User: The target is a circadian clock KaiB family protein from Chromatiaceae.

Target sequence: MERIHSESSVVQELVIQLYIAGDSEQNQAVCQRVSEFIEAALRAPYRLDIIDVLDQPDLADLAHVLVTPTLVVRTADSERRLVGDLSDAVRFQFVLSTVGMGEE

Starting nanobody, numbered sequentially: QVQLQESGGGLVQAGGSLRLSCAASGSKIYSLGMGWYRQAPGKEREFVATITLVGRAYYADSVKGRFTISRDNAKNTVYLQMNSLKPEDTAVYYCAVSSTITRGGPLVNPYWGQGTQVTVSS

A model of the two together, with the target as the first chain:
Amino acid sequence: MERIHSESSVVQELVIQLYIAGDSEQNQAVCQRVSEFIEAALRAPYRLDIIDVLDQPDLADLAHVLVTPTLVVRTADSERRLVGDLSDAVRFQFVLSTVGMGEE
Amino acid sequence: QVQLQESGGGLVQAGGSLRLSCAASGSKIYSLGMGWYRQAPGKEREFVATITLVGRAYYADSVKGRFTISRDNAKNTVYLQMNSLKPEDTAVYYCAVSSTITRGGPLVNPYWGQGTQVTVSS
């Protein structure tokens, strides 16, 4: 049996990373808005990391983040990014659906 | 680059109440998840309660129904209302914060406050 079916029955944790530059009021509002979008869209386990590229430039380099804000949504098999304007719930929901986590 | 200042501890009789406060200063992105832990003499530090940026709260079983966590995002401050206190609640209570949020449970890689003593007399 070469299928990983027993492994695939385990609930996958959705890893979400939000890259920002500095702790401005605008970036604080982005964090709040992303948190609200996640809570409205998901019922499954998730991990949301906030990464300030001014404090952790090596992490931004490793993730190939060139512009902030950047949202990276990742599973074991998939990765999608949303760059720039993170105020649009429809674009956020689309990103979740493309990694297979926008449904329950 | 975050500093935590706990307050509100003290001595109280069993059955009484206390409200703990913790103000986080510095970069707010390091205090998106907030919580309380406690450590009794001779014991390991244990999880008490956490609250997410959007207000979702989680509690240890030993405090459910007696303790309430809340936060004021404008003041970057987390509170713990402790009611129906018992002698076994005696501990140093530590504020904790994190730049990582999960759906619930203990904080990931927290930054710690200095702690405030809570003593519950029988």
């Amino acid at each position: 049996m070469e299928r990983i079916h027993s492994e695939s029955s385990v609930v996958q944790e959705l890893v979400i990373q939000l890259y920002i530059a500095g702790d401005s009021e605008q970036n604080q509002a982005v964090c709040q808005r992303v948190s609200e979008f996640i809570e409205a869209a998901l019922r499954a386990p998730y991990r949301l990391d906030i990464i300030d590229v001014l404090d952790q430039p090596d992490l931004a380099d490793l993730a190939h983040v060139l512009v902030t804000p950047t949202l990276v949504v990742r599973t074991a098999d998939s990765e999608r990014r949303l760059v720039g304007d993170l105020s649009d719930a429809v674009r956020f929901q689309f990103v979740l659906s493309t990694v297979g986590m926008g449904e329950e | 680059q975050v500093q935590l200042q706990e307050s509100g501890g003290g001595l109280v009789q069993a059955g009484g109440s206390l409200r703990l406060s913790c103000a986080a200063s510095g970069s707010k992105i390091y205090s998106l998840g907030m919580g309380w832990y406690r450590q009794a003499p001779g014991k390991e530090r244990e999880f008490v309660a956490t609250i997410t940026l959007v207000g979702r709260a989680y509690y240890a079983d030993s405090v459910k129904g007696r303790f309430t966590i809340s936060r004021d995002n404008a003041k970057n401050t987390v509170y713990l209302q402790m009611n129906s206190l018992k002698p076994e609640d005696t501990a140093v209570y530590y504020c904790a914060v994190s730049s990582t949020i999960t759906r619930g449970g203990p904080l990931v890689n927290p930054y710690w406050g200095q702690g405030t003593q809570v003593t519950v007399s029988s």

Expert: Every structure and binding outcome here is predicted, not measured.

User: In the first round, the binder gets arginine in place of Ser99, in CDR3. Does it outperform the starting design?

Expert: No, they are predicted to perform alike. Both residues make a backbone hydrogen bond with the target's Ile50, which needs no particular side chain. Arginine adds a hydrogen bond to target Gln56, while binder Tyr30 loses contact with target Asp55. The starting design remains the parent.

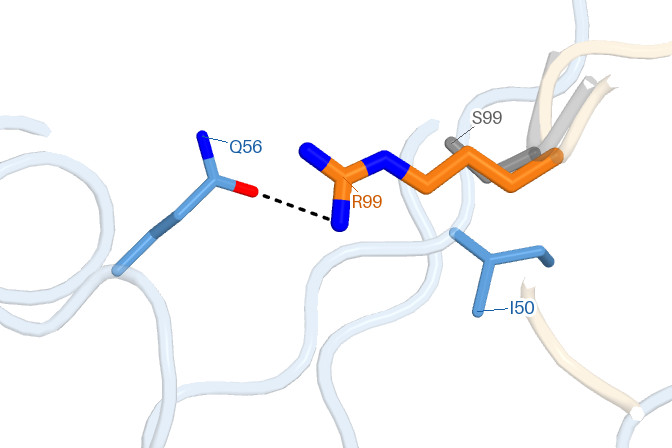
Arginine in place of Ser99 near target Ile50 and Gln56, with the old side chain gray, the new one orange and target residues blue. Here and below, any dashes link polar atoms that lie close in one sampled model; the text follows the consensus of the predictions, so the two can differ.

User: Summarise the binding consequence of threonine in place of Pro106, also in CDR3.

Expert: Enhanced binding is predicted, and this becomes the parent. Neither residue touches the target steadily. Elsewhere, binder Leu32 trades target Cys31 for Leu48, and binder Thr100 settles against target Asp49, though other contacts fade. Removing proline's rigid ring may let the loop sit differently, but the contacts offer no clear explanation.

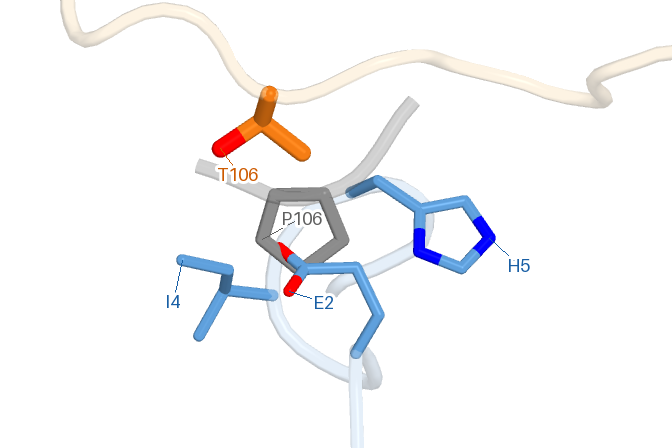
Threonine in place of Pro106, with target Glu2, Ile4 and His5.

User: Tell me whether glutamine in place of Val54, in CDR2, leaves binding better or worse.

Expert: Much worse, by prediction. Valine nestles against Ser35, Glu36 and Glu39 on the target's helix. Glutamine lies against target Gln32 and Glu36 instead, and neighbouring binder Leu53 loses target Cys31. A new salt bridge from binder Arg103 to target Glu39 does not compensate. A compact side chain seems to fit this helix more closely.

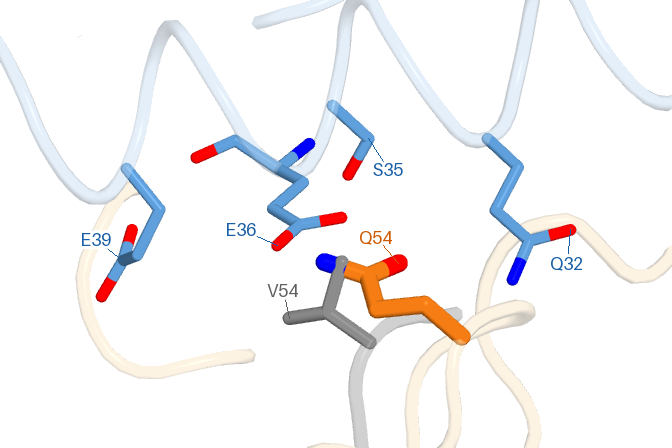
Glutamine in place of Val54, with target Gln32, Ser35, Glu36 and Glu39.

User: How does asparagine in place of Val108, in CDR3, change affinity?

Expert: It probably lowers it sharply, the prediction says. Valine only grazes target His5 and Arg47, and asparagine only Arg47, while binder Thr100 loosens against target Asp49. Such small changes hardly explain the drop; perhaps the nonpolar valine supports the loop's shape.

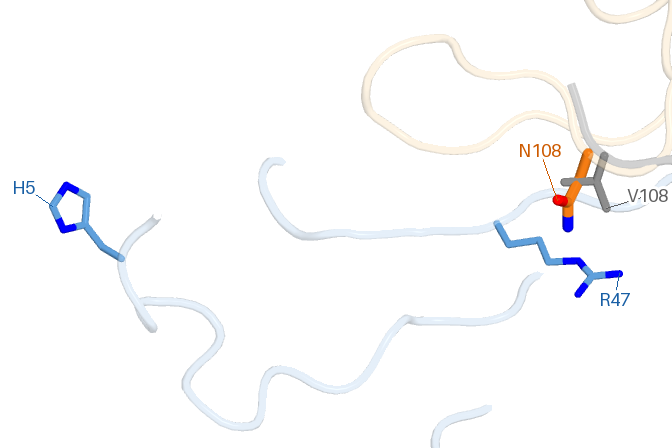
Asparagine in place of Val108, with target His5 and Arg47.

User: Identify the impact of glutamate in place of Ile29, in CDR1.

Expert: Predicted binding strength decreases greatly. Isoleucine rests on the target's strand residues Ile20, Ile50 and Asp52. Glutamate gives these up and lies beside target Asp23, and the binder shifts its pose. The likely cost is twofold: a hydrophobic contact disappears and negative charges meet.

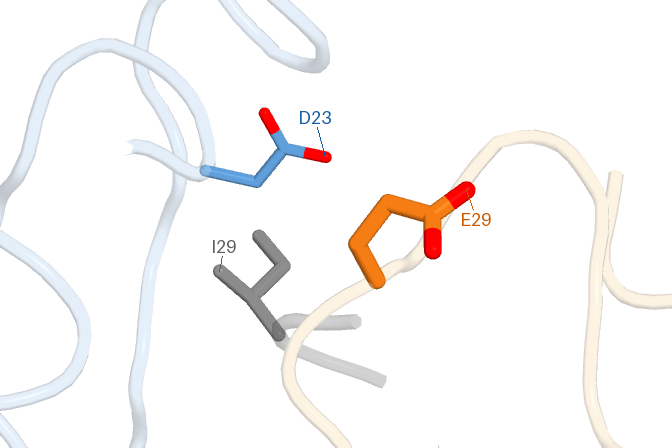
Glutamate in place of Ile29 near target Asp23, with the old binder laid onto the new pose.

User: Does glutamine in place of Ser27, in CDR1, outperform the parent?

Expert: No, it is predicted to underperform by a wide margin. Serine sits against Asp23, in a target loop, and hydrogen bonds to it. Glutamine finds no lasting partner, the pose moves, and binder Ile29 loses target Ile50. Although also polar, glutamine may be too long for this close approach.

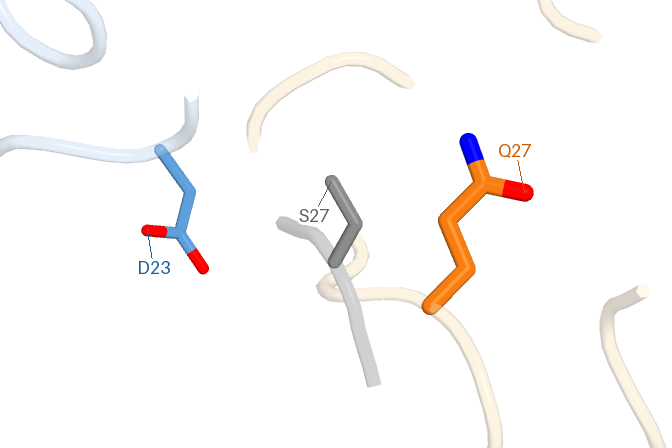
Glutamine in place of Ser27, with target Asp23.

User: Summarise the binding consequence of leucine in place of Ile29.

Expert: The prediction is enhanced binding, making this the new parent. Leucine keeps target Ile20 and Asp52 and touches Asp23 instead of Ile50, while binder Ser27 loses its hydrogen bond to that aspartate. Unlike glutamate, leucine preserves the hydrophobic contact, though why it edges out isoleucine is unclear.

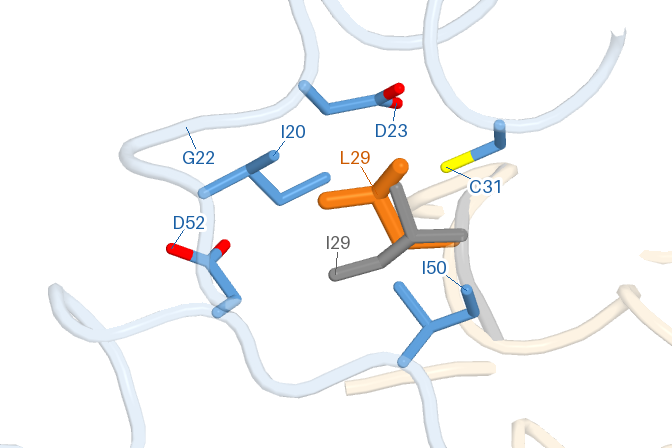
Leucine in place of Ile29, with target Ile20, Gly22, Asp23, Cys31, Ile50 and Asp52.

User: Tell me whether asparagine in place of Lys28, in CDR1, leaves binding better or worse.

Expert: Far worse, as modelled. Lysine lies along target Gln28, and its backbone hydrogen bonds to target Asp23. Asparagine merely brushes target Asp23, Asp52 and Asp55. Binder Leu29 leaves target Ile20 and Asp52, and binder Tyr30 moves onto target Ile20 and Ile50. Lysine's length, and perhaps its positive charge near this acidic region, seems to keep CDR1 in position.

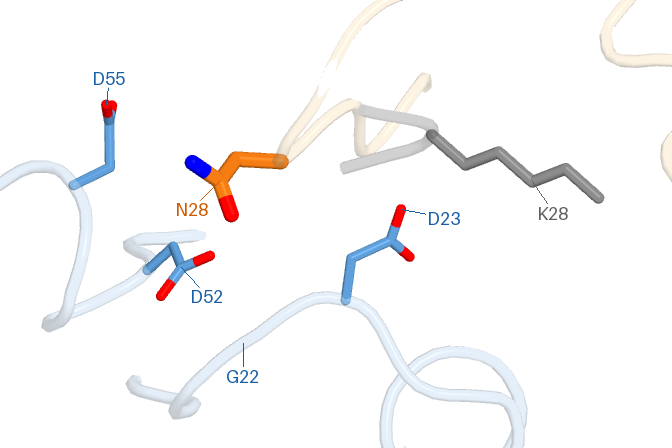
Asparagine in place of Lys28 near target Gly22, Asp23, Asp52 and Asp55, with the old binder laid onto the new pose.

User: How does proline in place of Leu29 change affinity?

Expert: The expected effect is to lower it. Proline keeps none of leucine's contacts with target Ile20, Asp23 and Asp52, and binder Ser27 and Lys28 lose their hold too. Binder Tyr30 reaches target Ile20 and Gly22 without making up the loss. Proline is nonpolar, but probably too short and restrictive for this loop.

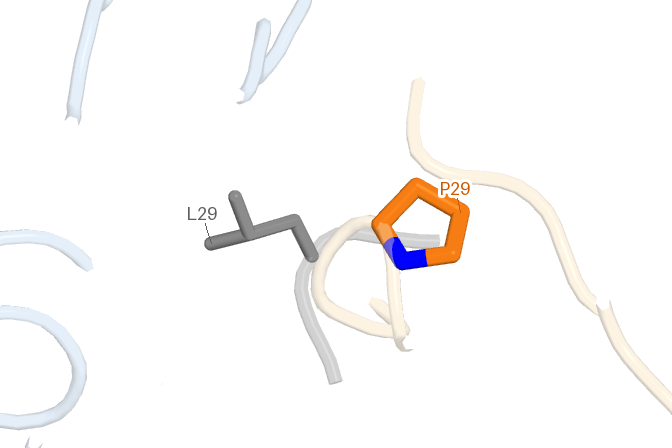
Proline in place of Leu29, with the old binder laid onto the new pose and no target residue close enough to draw.

User: Identify the impact of glutamine in place of Thr102, in CDR3.

Expert: Predicted binding strength is essentially unaffected, so the parent stays. Threonine skims target Tyr46 and Arg47, whereas glutamine hydrogen bonds to target Glu13. Binder Thr52 also gains a bond to target Glu39, and binder Arg103 loses target Pro45. The new bonds may do little more than replace bonds to water.

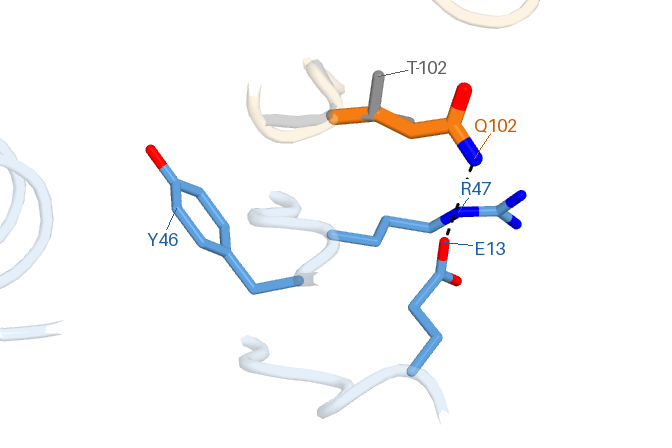
Glutamine in place of Thr102, with target Glu13, Tyr46 and Arg47.

User: Does tyrosine in place of Gly26, in CDR1, outperform the parent?

Expert: No, it falls far behind in the prediction. Glycine lightly touches target Asp23, and tyrosine makes no stable contact. That alone explains little. Glycine allows backbone angles that other residues resist, which the start of this loop may need.

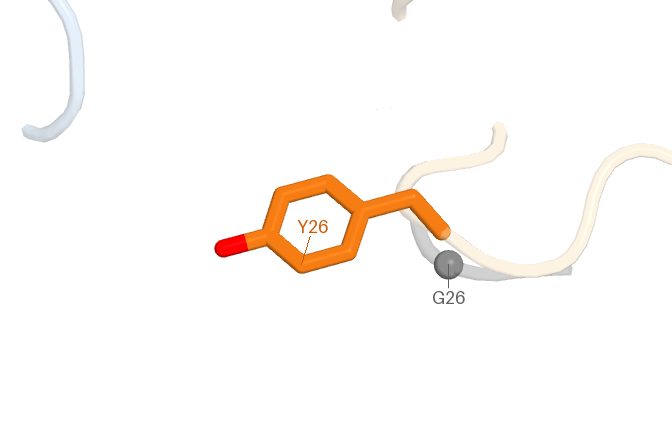
Tyrosine in place of Gly26, with no target residue close enough to draw.

User: Summarise the binding consequence of tryptophan in place of Asn109, in CDR3.

Expert: Unaltered binding is predicted, and the mutation is not kept. Neither residue engages the target steadily, so the large ring apparently has little to bury. Target Glu39 exchanges a salt bridge with binder Arg56 for a hydrogen bond with binder Thr52.

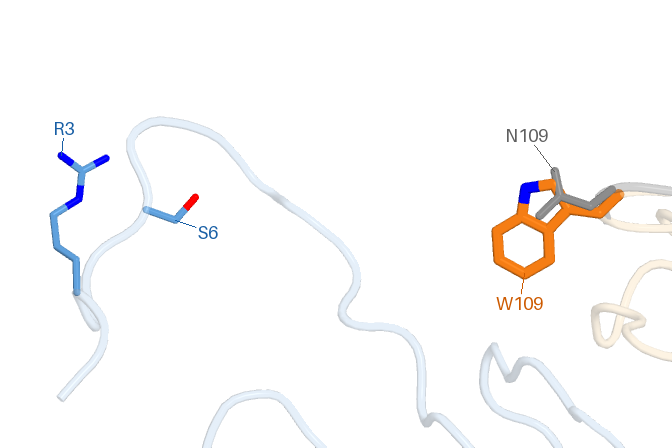
Tryptophan in place of Asn109, with target Arg3 and Ser6.

User: Tell me whether glycine in place of Ser27 leaves binding better or worse.

Expert: Worse, according to the prediction. The parent's serine still rests against target Asp23, which glycine scarcely reaches. Together with the glutamine result, this suggests the position needs a small side chain, enough to make contact without displacing the loop.

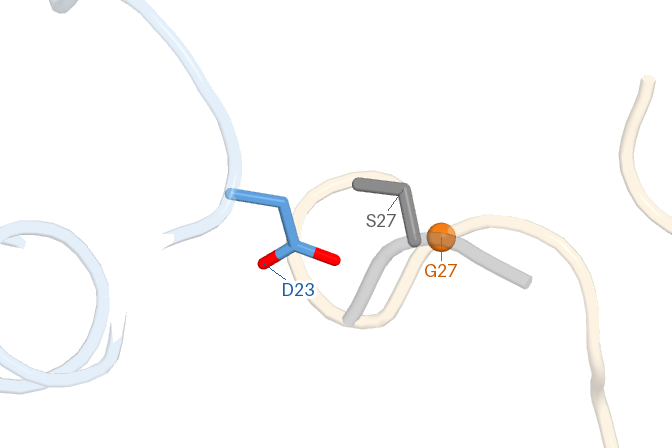
Glycine in place of Ser27, with target Asp23.

User: How does serine in place of Arg103, in CDR3, change affinity?

Expert: It is predicted to raise it, and this design becomes the parent. Arginine hydrogen bonds to the backbone of target Leu42 and lies against Arg43, Pro45 and Tyr46. Serine lets go of Leu42 and Arg43, keeps the others, including the backbone pairing with Tyr46, and adds a side-chain hydrogen bond to Tyr46's backbone. That short link may secure the target's strand edge, and removing a positive charge near its Arg43 may also help.

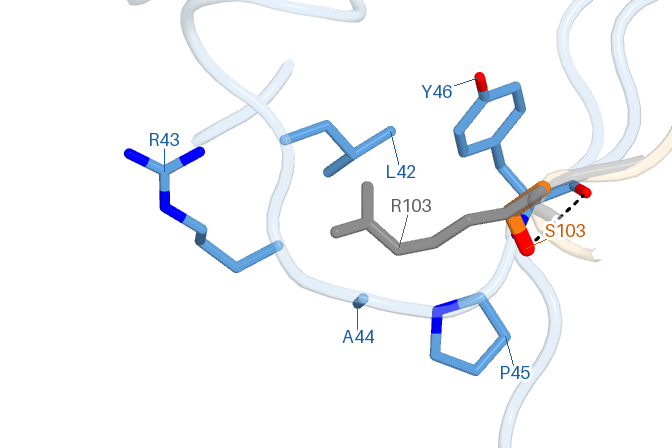
Serine in place of Arg103, with target Leu42, Arg43, Ala44, Pro45 and Tyr46.

User: Identify the impact of lysine in place of Arg56, in CDR2.

Expert: Computed binding strength is about the same, so arginine stays. In this parent it leans on target Glu39 without a salt bridge. Lysine keeps the charge but hardly reaches Glu39, suggesting that the contact contributes little.

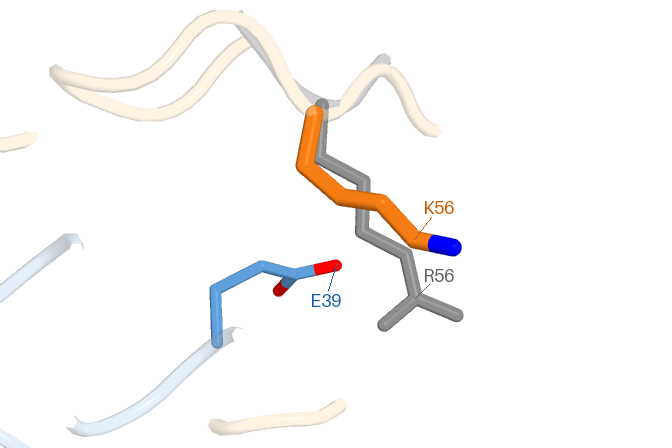
Lysine in place of Arg56, with target Glu39.

User: Does isoleucine in place of Leu29, restoring the original residue, outperform the parent?

Expert: No, the two are predicted to perform alike, and leucine is retained. Isoleucine regains target Ile50 instead of Asp23, and both touch Ile20 and Asp52. Leucine's earlier advantage does not reappear with serine at binder position 103, so either branched hydrophobic residue seems suitable.

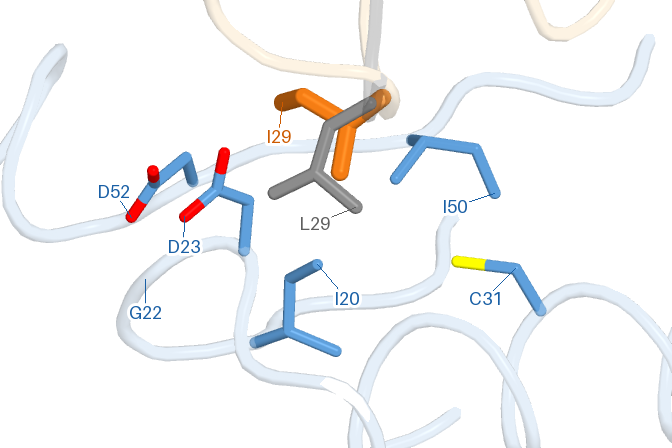
Isoleucine in place of Leu29, with target Ile20, Gly22, Asp23, Cys31, Ile50 and Asp52.

User: Summarise the binding consequence of leucine in place of Arg56.

Expert: Predicted binding is unaltered, as is the parent. Leucine makes only glancing contact with target Glu39, and binder Val54 loses that residue too. With lysine and leucine both tolerated, a positive charge here appears dispensable.

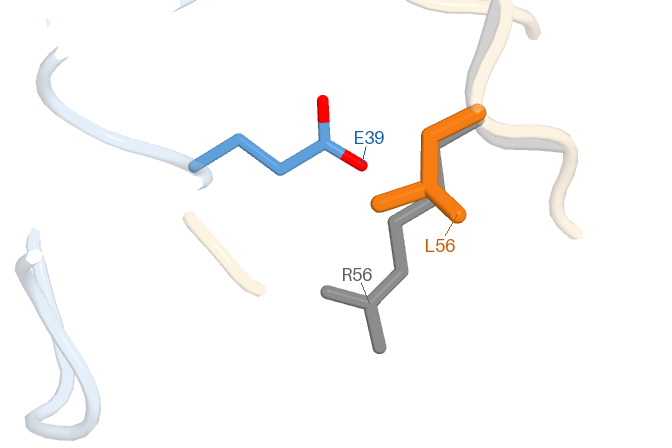
Leucine in place of Arg56, with target Glu39.

User: Tell me whether phenylalanine in place of Leu53, in CDR2, leaves binding better or worse.

Expert: It is predicted to be much worse. Leucine fits against Cys31 and Gln32 on the target's helix. Phenylalanine keeps only Gln32, and binder Val54 slips off target Glu39. The broad, rigid ring probably keeps CDR2 from seating closely.

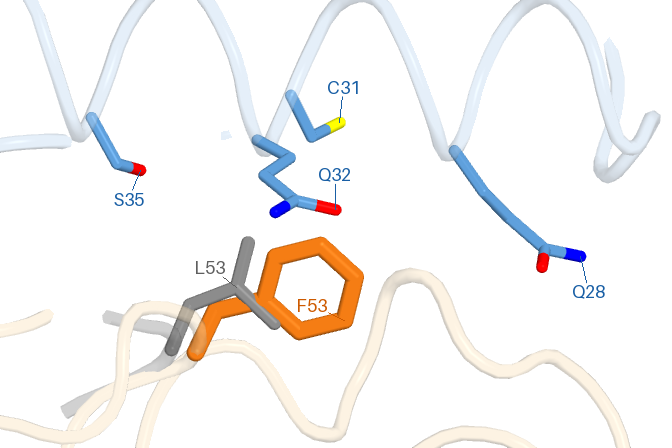
Phenylalanine in place of Leu53, with target Gln28, Cys31, Gln32 and Ser35.

User: How does histidine in place of Leu32, in CDR1, change affinity?

Expert: It probably lowers it, going by the prediction. Histidine keeps leucine's contacts with target Leu48 and Ile50 and adds a hydrogen bond to target Ser35, while binder Ser99 draws against Ile50. Burying a polar ring against these hydrophobic residues may cost more than the bond returns.

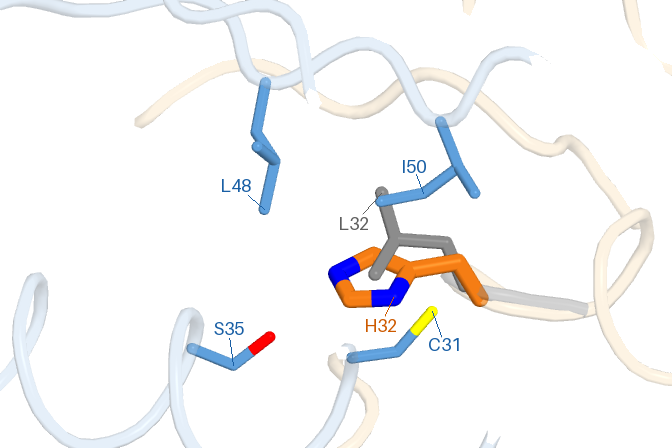
Histidine in place of Leu32, with target Cys31, Ser35, Leu48 and Ile50.

User: Which design comes out best, and what does this target want from a binder?

Expert: The best carries threonine in place of Pro106, leucine in place of Ile29 and serine in place of Arg103. It is predicted to bind far better than the start, with a confidently modelled interface.

Final sequence: QVQLQESGGGLVQAGGSLRLSCAASGSKLYSLGMGWYRQAPGKEREFVATITLVGRAYYADSVKGRFTISRDNAKNTVYLQMNSLKPEDTAVYYCAVSSTITSGGTLVNPYWGQGTQVTVSS

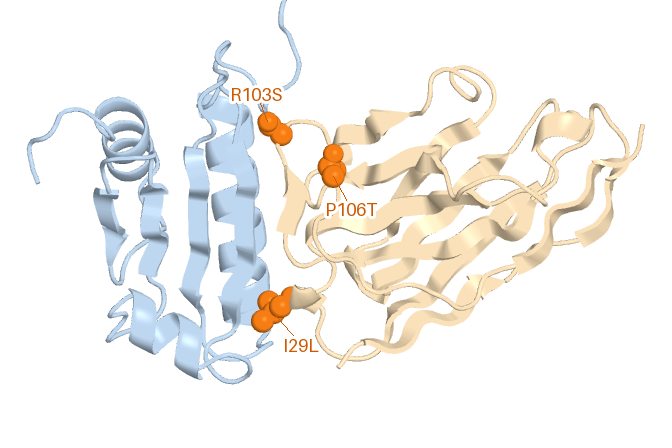
The whole final complex, with the target pale blue, the binder pale orange and side chains that differ from the start as orange spheres.

The predictions favor a CDR3 that follows the target's strand edge, with binder Ser99, Ile101 and Ser103 pairing backbone to backbone with target Ile50, Leu48 and Tyr46, and binder Thr100 bonding to target Asp49. They prefer serine to arginine at binder position 103 and, away from the main contacts, threonine to proline at 106 and valine to asparagine at 108.

In CDR1, they favor leucine or isoleucine at 29 and leucine at 32, covering the target's hydrophobic Ile20, Leu48 and Ile50. Around target Asp23, binder Gly26, Ser27 and Lys28 are best kept. In CDR2, the aliphatic Leu53 and Val54 suit the target's helix, while position 56 is tolerant.

The predictions argue against negative charge or proline at binder position 29, a polar ring at 32, and extra bulk at 26, 27, 53 or 54. Added hydrogen bonds at the margins bring no predicted gain, and close fit appears to matter more.